Reading mutations in a minibinder against a DUF427 protein

The target is a DUF427 domain-containing protein from Alphaproteobacteria.

Target sequence: MSDTPDYKITFAAEPKRMRVVFNGETIADSTKSLVLRETHHADVHYFPRADVRMDFLHRTDHHTVCPFKGTASYWNIEAGGETVENAVWSYEDPIEAVSEIKGYISFYKDRVTIL

Starting binder sequence: QTELEEIQEILAELKQFIQAFFRKNNIPRIPGELYHLSFQLKSSGREYVALYDPITEEMSYRPRPHQ

A model of the two together, with the target as the first chain:
């Protein structure tokens, strides 16, 4: 039992300026994003809320629970006359082990353009 | 068939991780509360959501929506 593989979540600062674009609008623009690496998962960028145009985002009632991060809250993006549903998430009150991303915003890569 | 084998291997590992997490932390098991873990296949890049039921201790999976 002591040899059970560990589920790993790690964070790294992203040194590049990262931008998120939806339907011609810049939704996020940050030099301070974090890359989250997680077991069996592609790398995911998390953006500080201050670097995100929250006025394009609209909170929904959708939630999911991850045992290793907590409850994710979701937003729609509405910009340029178009809407995409539940394409944005955040852990508003994550478990302590992942407190580093509290309130950060992330985007589904197939619903936006990340540069 | 190789893709299905990869899915089953990942699900088996995720199940072990979730079960260990519940044992370590004495997490209450509440009927109707499913736990979600996203995962991506190395073979194809396709993304899935694993669903764990803490009452039955069974894993299921579905493709991520909008793929």

All structures and outcomes here are computed predictions, and none has been checked by experiment.

Problem: Does L to V at position 37, in the binder's first strand, render it less effective at binding the target?

Solution: No, it is predicted to be more effective. Both leucine and valine rest against the target's P67 and F68, so the contacts alone do not explain the gain. Valine is smaller and favors strands, and either property may help. This mutant becomes the parent sequence, on which further mutations are made.

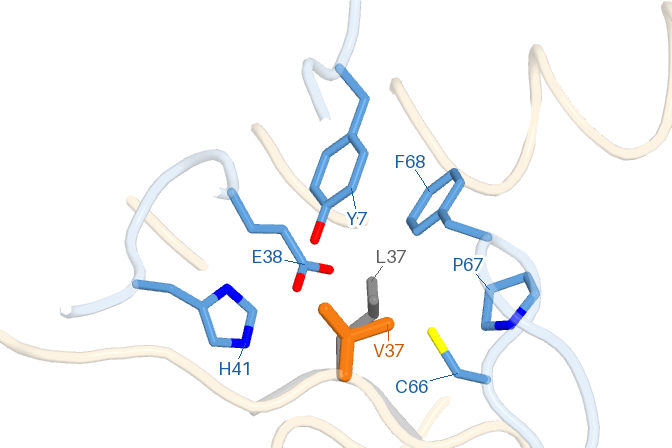
L to V at position 37, with the old side chain gray, the new one orange, and target residues including P67 and F68 blue. These views use one predicted model apiece and draw its polar contacts as dashes; only those that persist from model to model count as bonds in the text.

Problem: Do L to T at position 14, in the first helix, and S to G at position 38, in the first strand, undermine what the parent sequence already does well?

Solution: No, they are predicted to build on it. The binder's S38 lies against target H41, whereas G38 hydrogen-bonds to it through the backbone. Binder L14 grazes target Y7 and H40, and T14 grazes only H40. Removing the serine side chain may let the strand settle closer, but other contacts shift too, and neither mutation is tested alone. Both are carried forward.

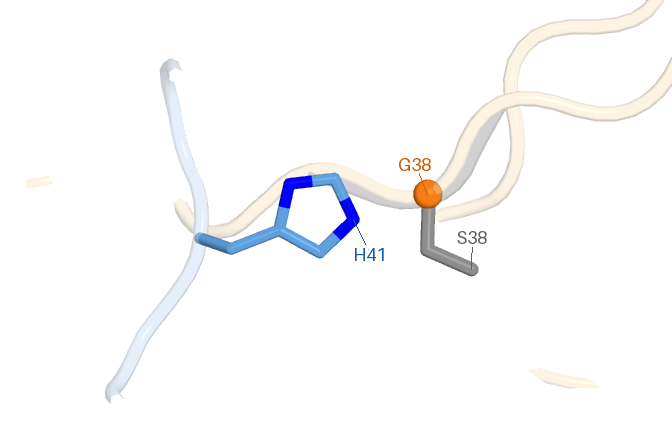
S to G at position 38, beside target H41.

Problem: True or false: I to F at position 10 with F to L at position 17, both in the first helix, would cost the binder some of its binding.

Solution: True, and the predicted loss is large. Binder position 10 meets target H40 either way. Binder F17 spreads across target T4, P5, D6, Y7 and F68, while L17 reaches only Y7 and F68. Losing the broad aromatic face is a plausible cause, though the added bulk at position 10 may share the blame. Neither mutation is kept.

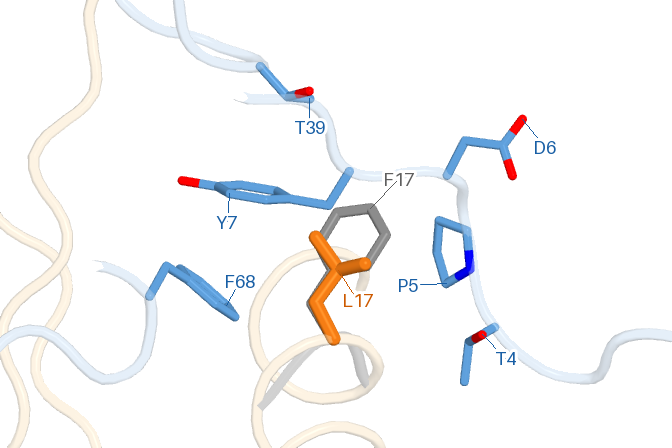
F to L at position 17, with target T4, P5, D6, Y7 and F68.

Problem: I to N at position 10: keep or toss, binding-wise?

Solution: Toss; predicted binding worsens. The binder's I10 leans on target H40, which asparagine scarcely reaches, and binder F21 also loses touch with target I95. A histidine ring offers a flat surface that a nonpolar side chain probably covers better than a short polar amide does.

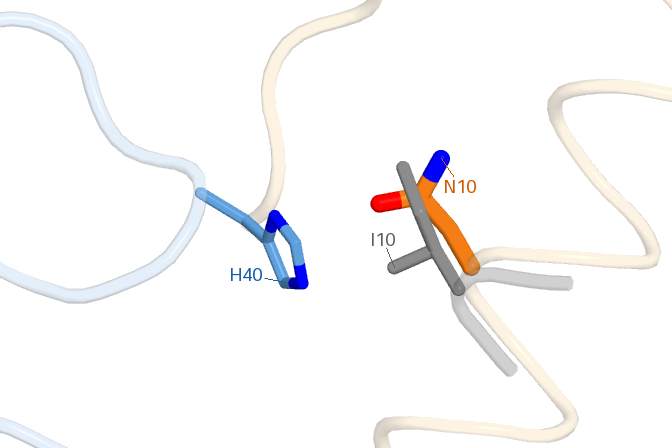
I to N at position 10, near target H40.

Problem: If F to Y at position 17 and I to V at position 18, neighbors in the helix, were the only differences from the parent sequence, would binding remain the same?

Solution: Yes, it is expected to stay about the same. Binder Y17 still covers target T4, D6, Y7 and F68, giving up P5, and V18 meets target P67 and F68 as isoleucine does. Keeping an aromatic ring and a branched nonpolar side chain seems sufficient. The parent sequence is unchanged.

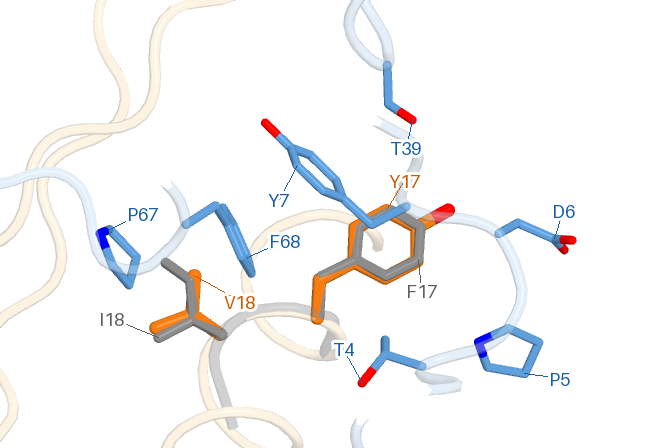
F to Y at position 17 and I to V at position 18, with target residues including Y7, P67 and F68.

Problem: Explain how F to R at position 21 and F to A at position 22, late in the helix, change binding.

Solution: They boost predicted binding. Binder F21 sits against target P67, F68 and I95; R21 keeps F68 and hydrogen-bonds to the backbone of target Y7. Position 22 only brushes P67, before and after. Meanwhile, binder N25 gains a hydrogen bond to the P67 backbone and contact with I95, and binder I27 settles onto P67. Shedding the bulky rings may let this region approach the target, although the two effects cannot be separated. Both mutations join the parent sequence.

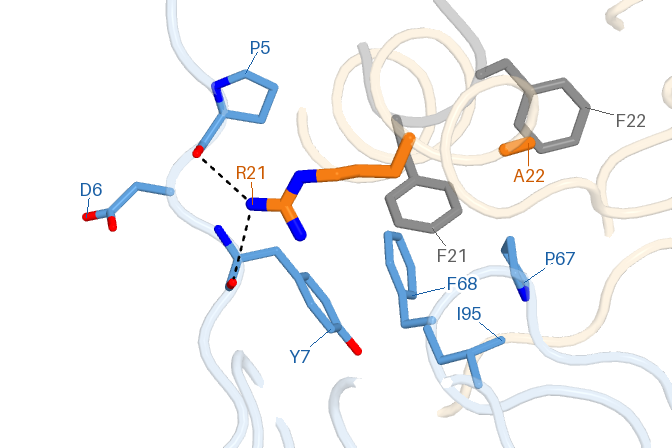
F to R at position 21 and F to A at position 22, with target Y7, P67, F68 and I95.

Problem: Does H to E at position 36, in the first strand, render the binder less effective at binding?

Solution: No; it is modelled as about equally effective. Either residue touches target T64 and forms a backbone-to-backbone hydrogen bond with target V65. Such a bond does not use the side chain, which probably explains why a new charge is tolerated. The parent sequence retains H36.

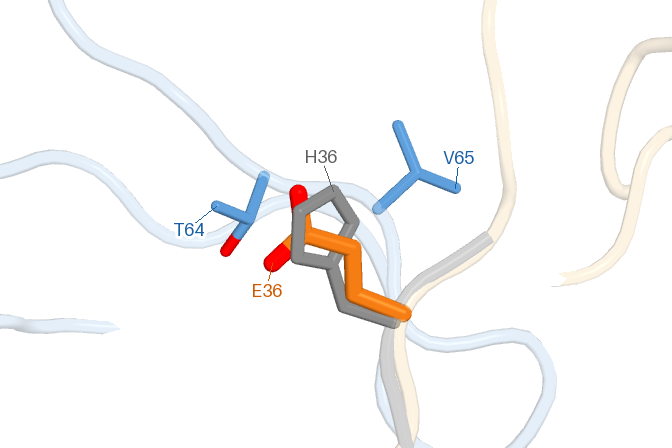
H to E at position 36, alongside target T64 and V65.

Problem: Does P to S at position 65, in the binder's tail, undermine what the parent sequence already does well?

Solution: No, the mutant keeps pace in predicted binding. Proline has no lasting contact with the target, and serine only skims target Y108, so there appears to be little to gain or lose. Proline stays.

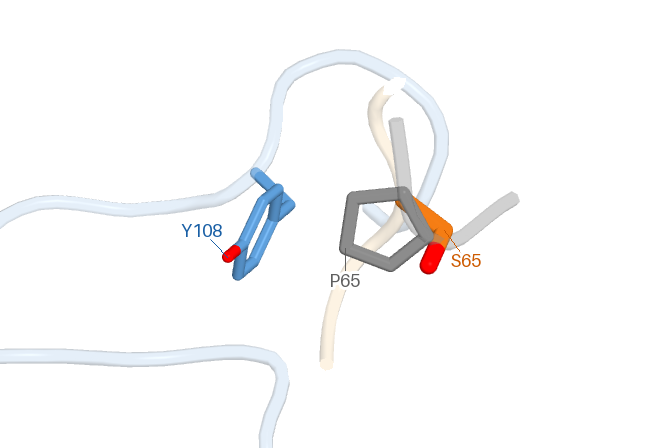
P to S at position 65, near target Y108.

Problem: True or false: N to L at position 25, toward the end of the helix, would cost the binder some of its binding.

Solution: True, predicted binding falls. Binder N25 hydrogen-bonds to the backbone of target P67 and touches target I95. Leucine's side chain cannot make that bond and finds no stable contact. Binder R21 switches its hydrogen bond from the target's Y7 backbone to that of P67, apparently without making up the loss. N25 is retained.

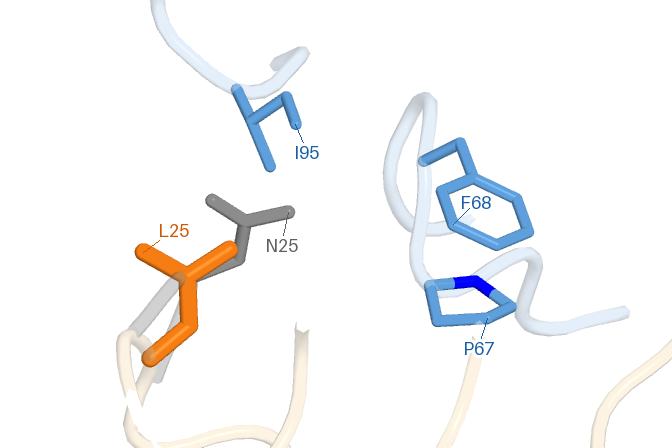
N to L at position 25, with target P67, F68 and I95.

Problem: Y to I at position 35, in the first strand: keep or toss, binding-wise?

Solution: Toss; computed binding worsens sharply. Isoleucine still meets target V65 and P67, as tyrosine does, but the helix suffers. Binder I18 and N25 lose their contact and hydrogen bond, respectively, with P67, while binder R21 moves its bond from the backbone of target Y7 to that of P67. The large tyrosine ring may help hold both strand and helix in place around this target loop.

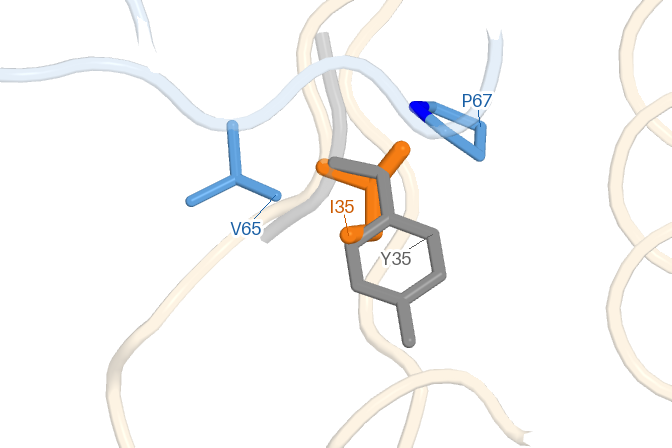
Y to I at position 35, beside target V65 and P67.

Problem: If I to K at position 10 were the only difference from the parent sequence, would binding remain the same?

Solution: No, it is predicted to decrease. Lysine still lies against target H40, and the mutant even adds contacts, from binder F17 to target T39 and from binder Q67 to target D110, so the contacts do not account for the drop. Together with the asparagine result, it suggests that polar side chains suit this helix position poorly. I10 stays.

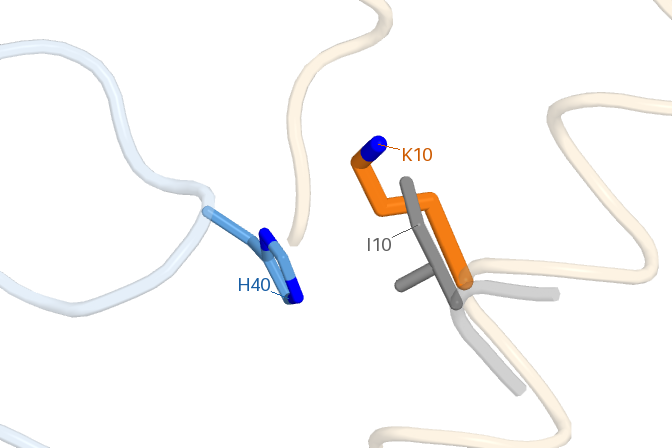
I to K at position 10, next to target H40.

Problem: Explain how R to A at position 21 changes binding to the target.

Solution: It boosts modelled binding. The binder gives up arginine's hydrogen bond to the backbone of target Y7, and alanine nestles against target P67 as well as F68. A methyl group may fit this spot without the cost of pinning down a long, flexible, charged side chain. A hydrogen bond is not always worth keeping, and A21 enters the parent sequence.

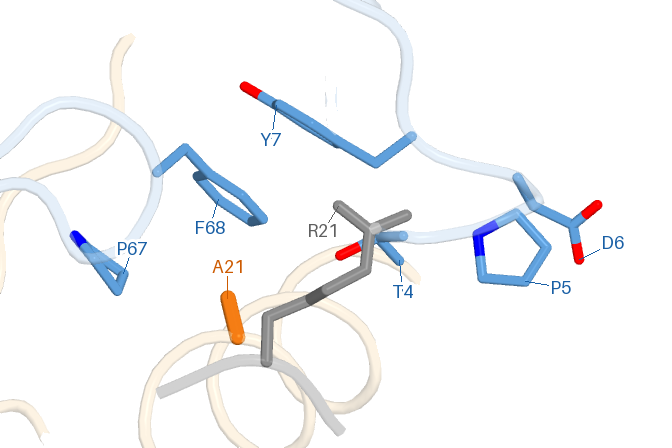
R to A at position 21, with target residues including Y7, P67 and F68.

Problem: Does H to P at position 36 render the binder less effective at binding the target?

Solution: Yes, far less effective, by prediction. Proline still touches target T64, but the backbone hydrogen bond with target V65 disappears, and binder R64 parts from target Y108. Proline has no backbone amide hydrogen and fits poorly in strands. Since glutamate is tolerated here, the damage probably comes from disturbing the backbone pairing. The mutant is dropped.

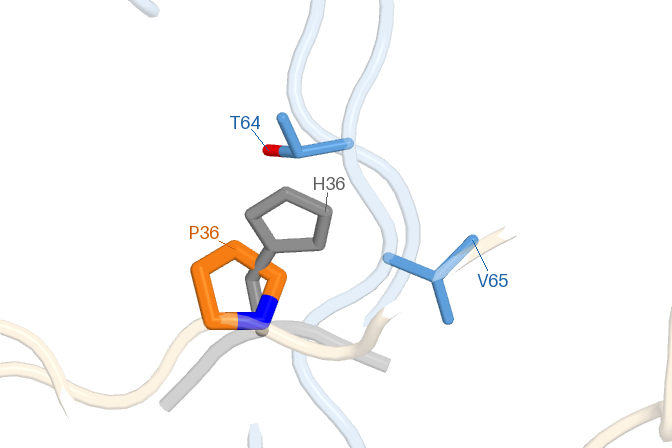
H to P at position 36, alongside target T64 and V65.

Problem: Do I to L at position 18, in the helix, and G to L at position 38, in the first strand, undermine what the parent sequence already does well?

Solution: Yes, they weaken predicted binding. Binder L18 keeps isoleucine's contacts with target P67 and F68. L38 presses against target H41 but lacks glycine's backbone hydrogen bond to it, and binder V37 loses target P67. A new salt bridge from binder R64 to target D110 does not rescue the mutant. Crowding at position 38 is a likely cause, though position 18 may contribute. Both mutations are left behind.

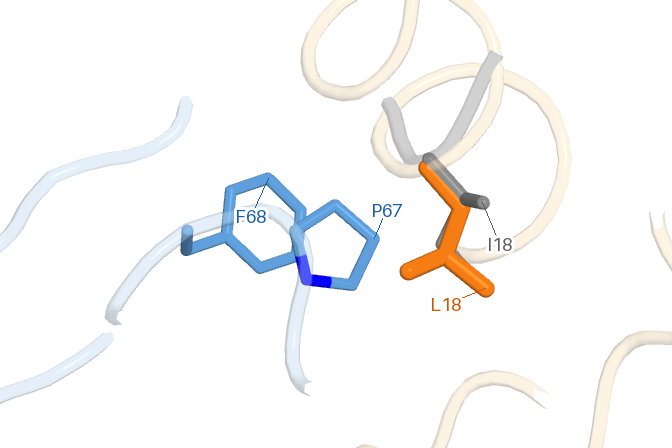
I to L at position 18, with target P67 and F68.

Problem: True or false: R to F at position 64 with H to D at position 66, both in the tail, would cost the binder some of its binding.

Solution: False; predicted binding is roughly retained. Phenylalanine rests on target Y108 as arginine does. Binder H66 makes only glancing contact with target D110, and aspartate has no consistent partner. The tail's charge seems to matter little, and the parent sequence stands.

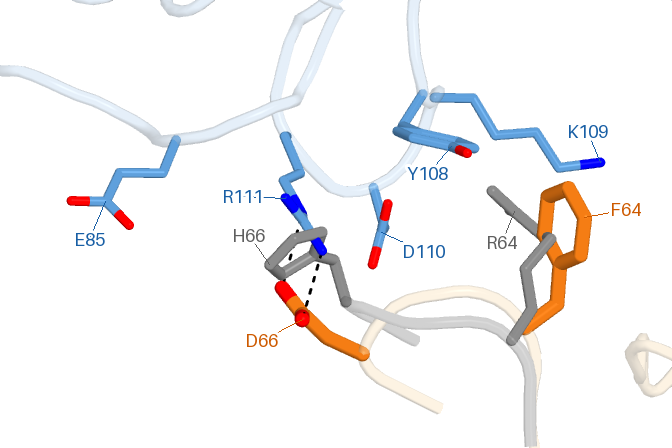
R to F at position 64 and H to D at position 66, with target residues including Y108 and D110.

Problem: I to V at position 18, this time alone: keep or toss, binding-wise?

Solution: Either, since computed binding is essentially unaffected. Valine is one carbon smaller but reaches the same target residues, P67 and F68, so that carbon appears dispensable. The parent sequence keeps I18.

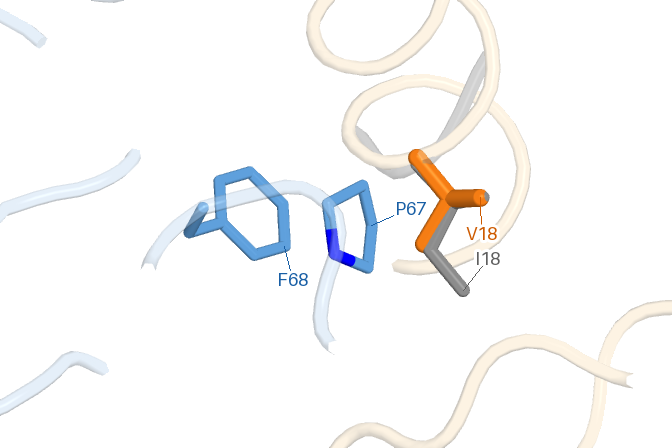
I to V at position 18, with target P67 and F68.

Problem: If H to E at position 36 were the only difference from the parent sequence, which now carries A21, would binding remain the same?

Solution: Yes, it is predicted to remain about the same. Contact with target T64 and the backbone bond with target V65 both persist, again suggesting that the backbone matters more here than the side chain. H36 stays.

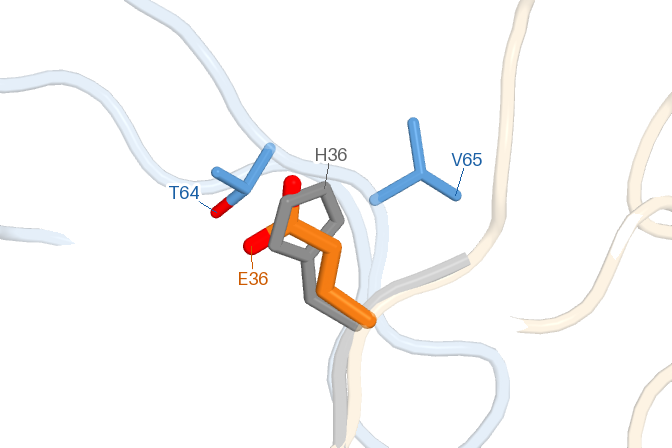
H to E at position 36, beside target T64 and V65.

The best design overall is the mutant made by R to A at position 21. It differs from the start by carrying T14, A21, A22, V37 and G38, and it is predicted to bind far better, with a confidently modelled interface.

Final binder sequence: QTELEEIQEILAETKQFIQAAARKNNIPRIPGELYHVGFQLKSSGREYVALYDPITEEMSYRPRPHQ

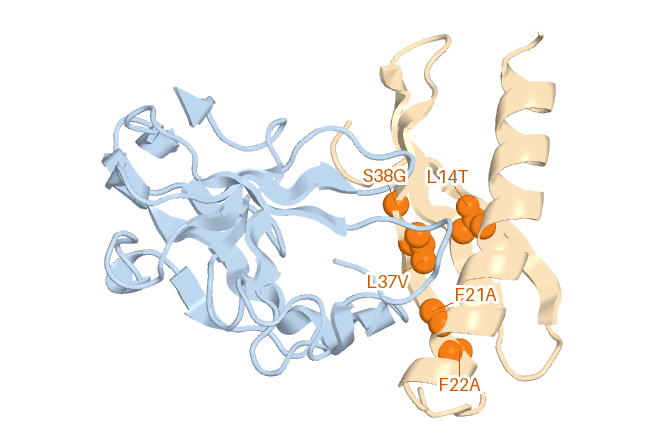
The whole final complex, with the target pale blue, the binder pale orange, and side chains that differ from the start as orange spheres.

The predictions favor a binder that surrounds the target's P67 and F68 with compact nonpolar side chains: isoleucine or valine at position 18, alanine at 21 and valine at 37. Around these, they favor tyrosine at 35 against target V65 and P67, asparagine at 25 to bond with the P67 backbone, and probably an aromatic ring at 17 to cover target Y7 and its neighbors. Isoleucine at 10 suits target H40.

Along the first strand, the favored designs make backbone hydrogen bonds from binder positions 36, 38 and 40 to target V65, H41 and H40, with glycine at 38 and either histidine or glutamate at 36. The tail tolerates the changes tried, while T14, A22 and G38 are supported only as parts of paired mutations. The predictions weigh heavily against proline at 36 and isoleucine at 35. They also disfavor polar residues at 10, leucine at 25 and, less certainly, leucine at 17 or 38.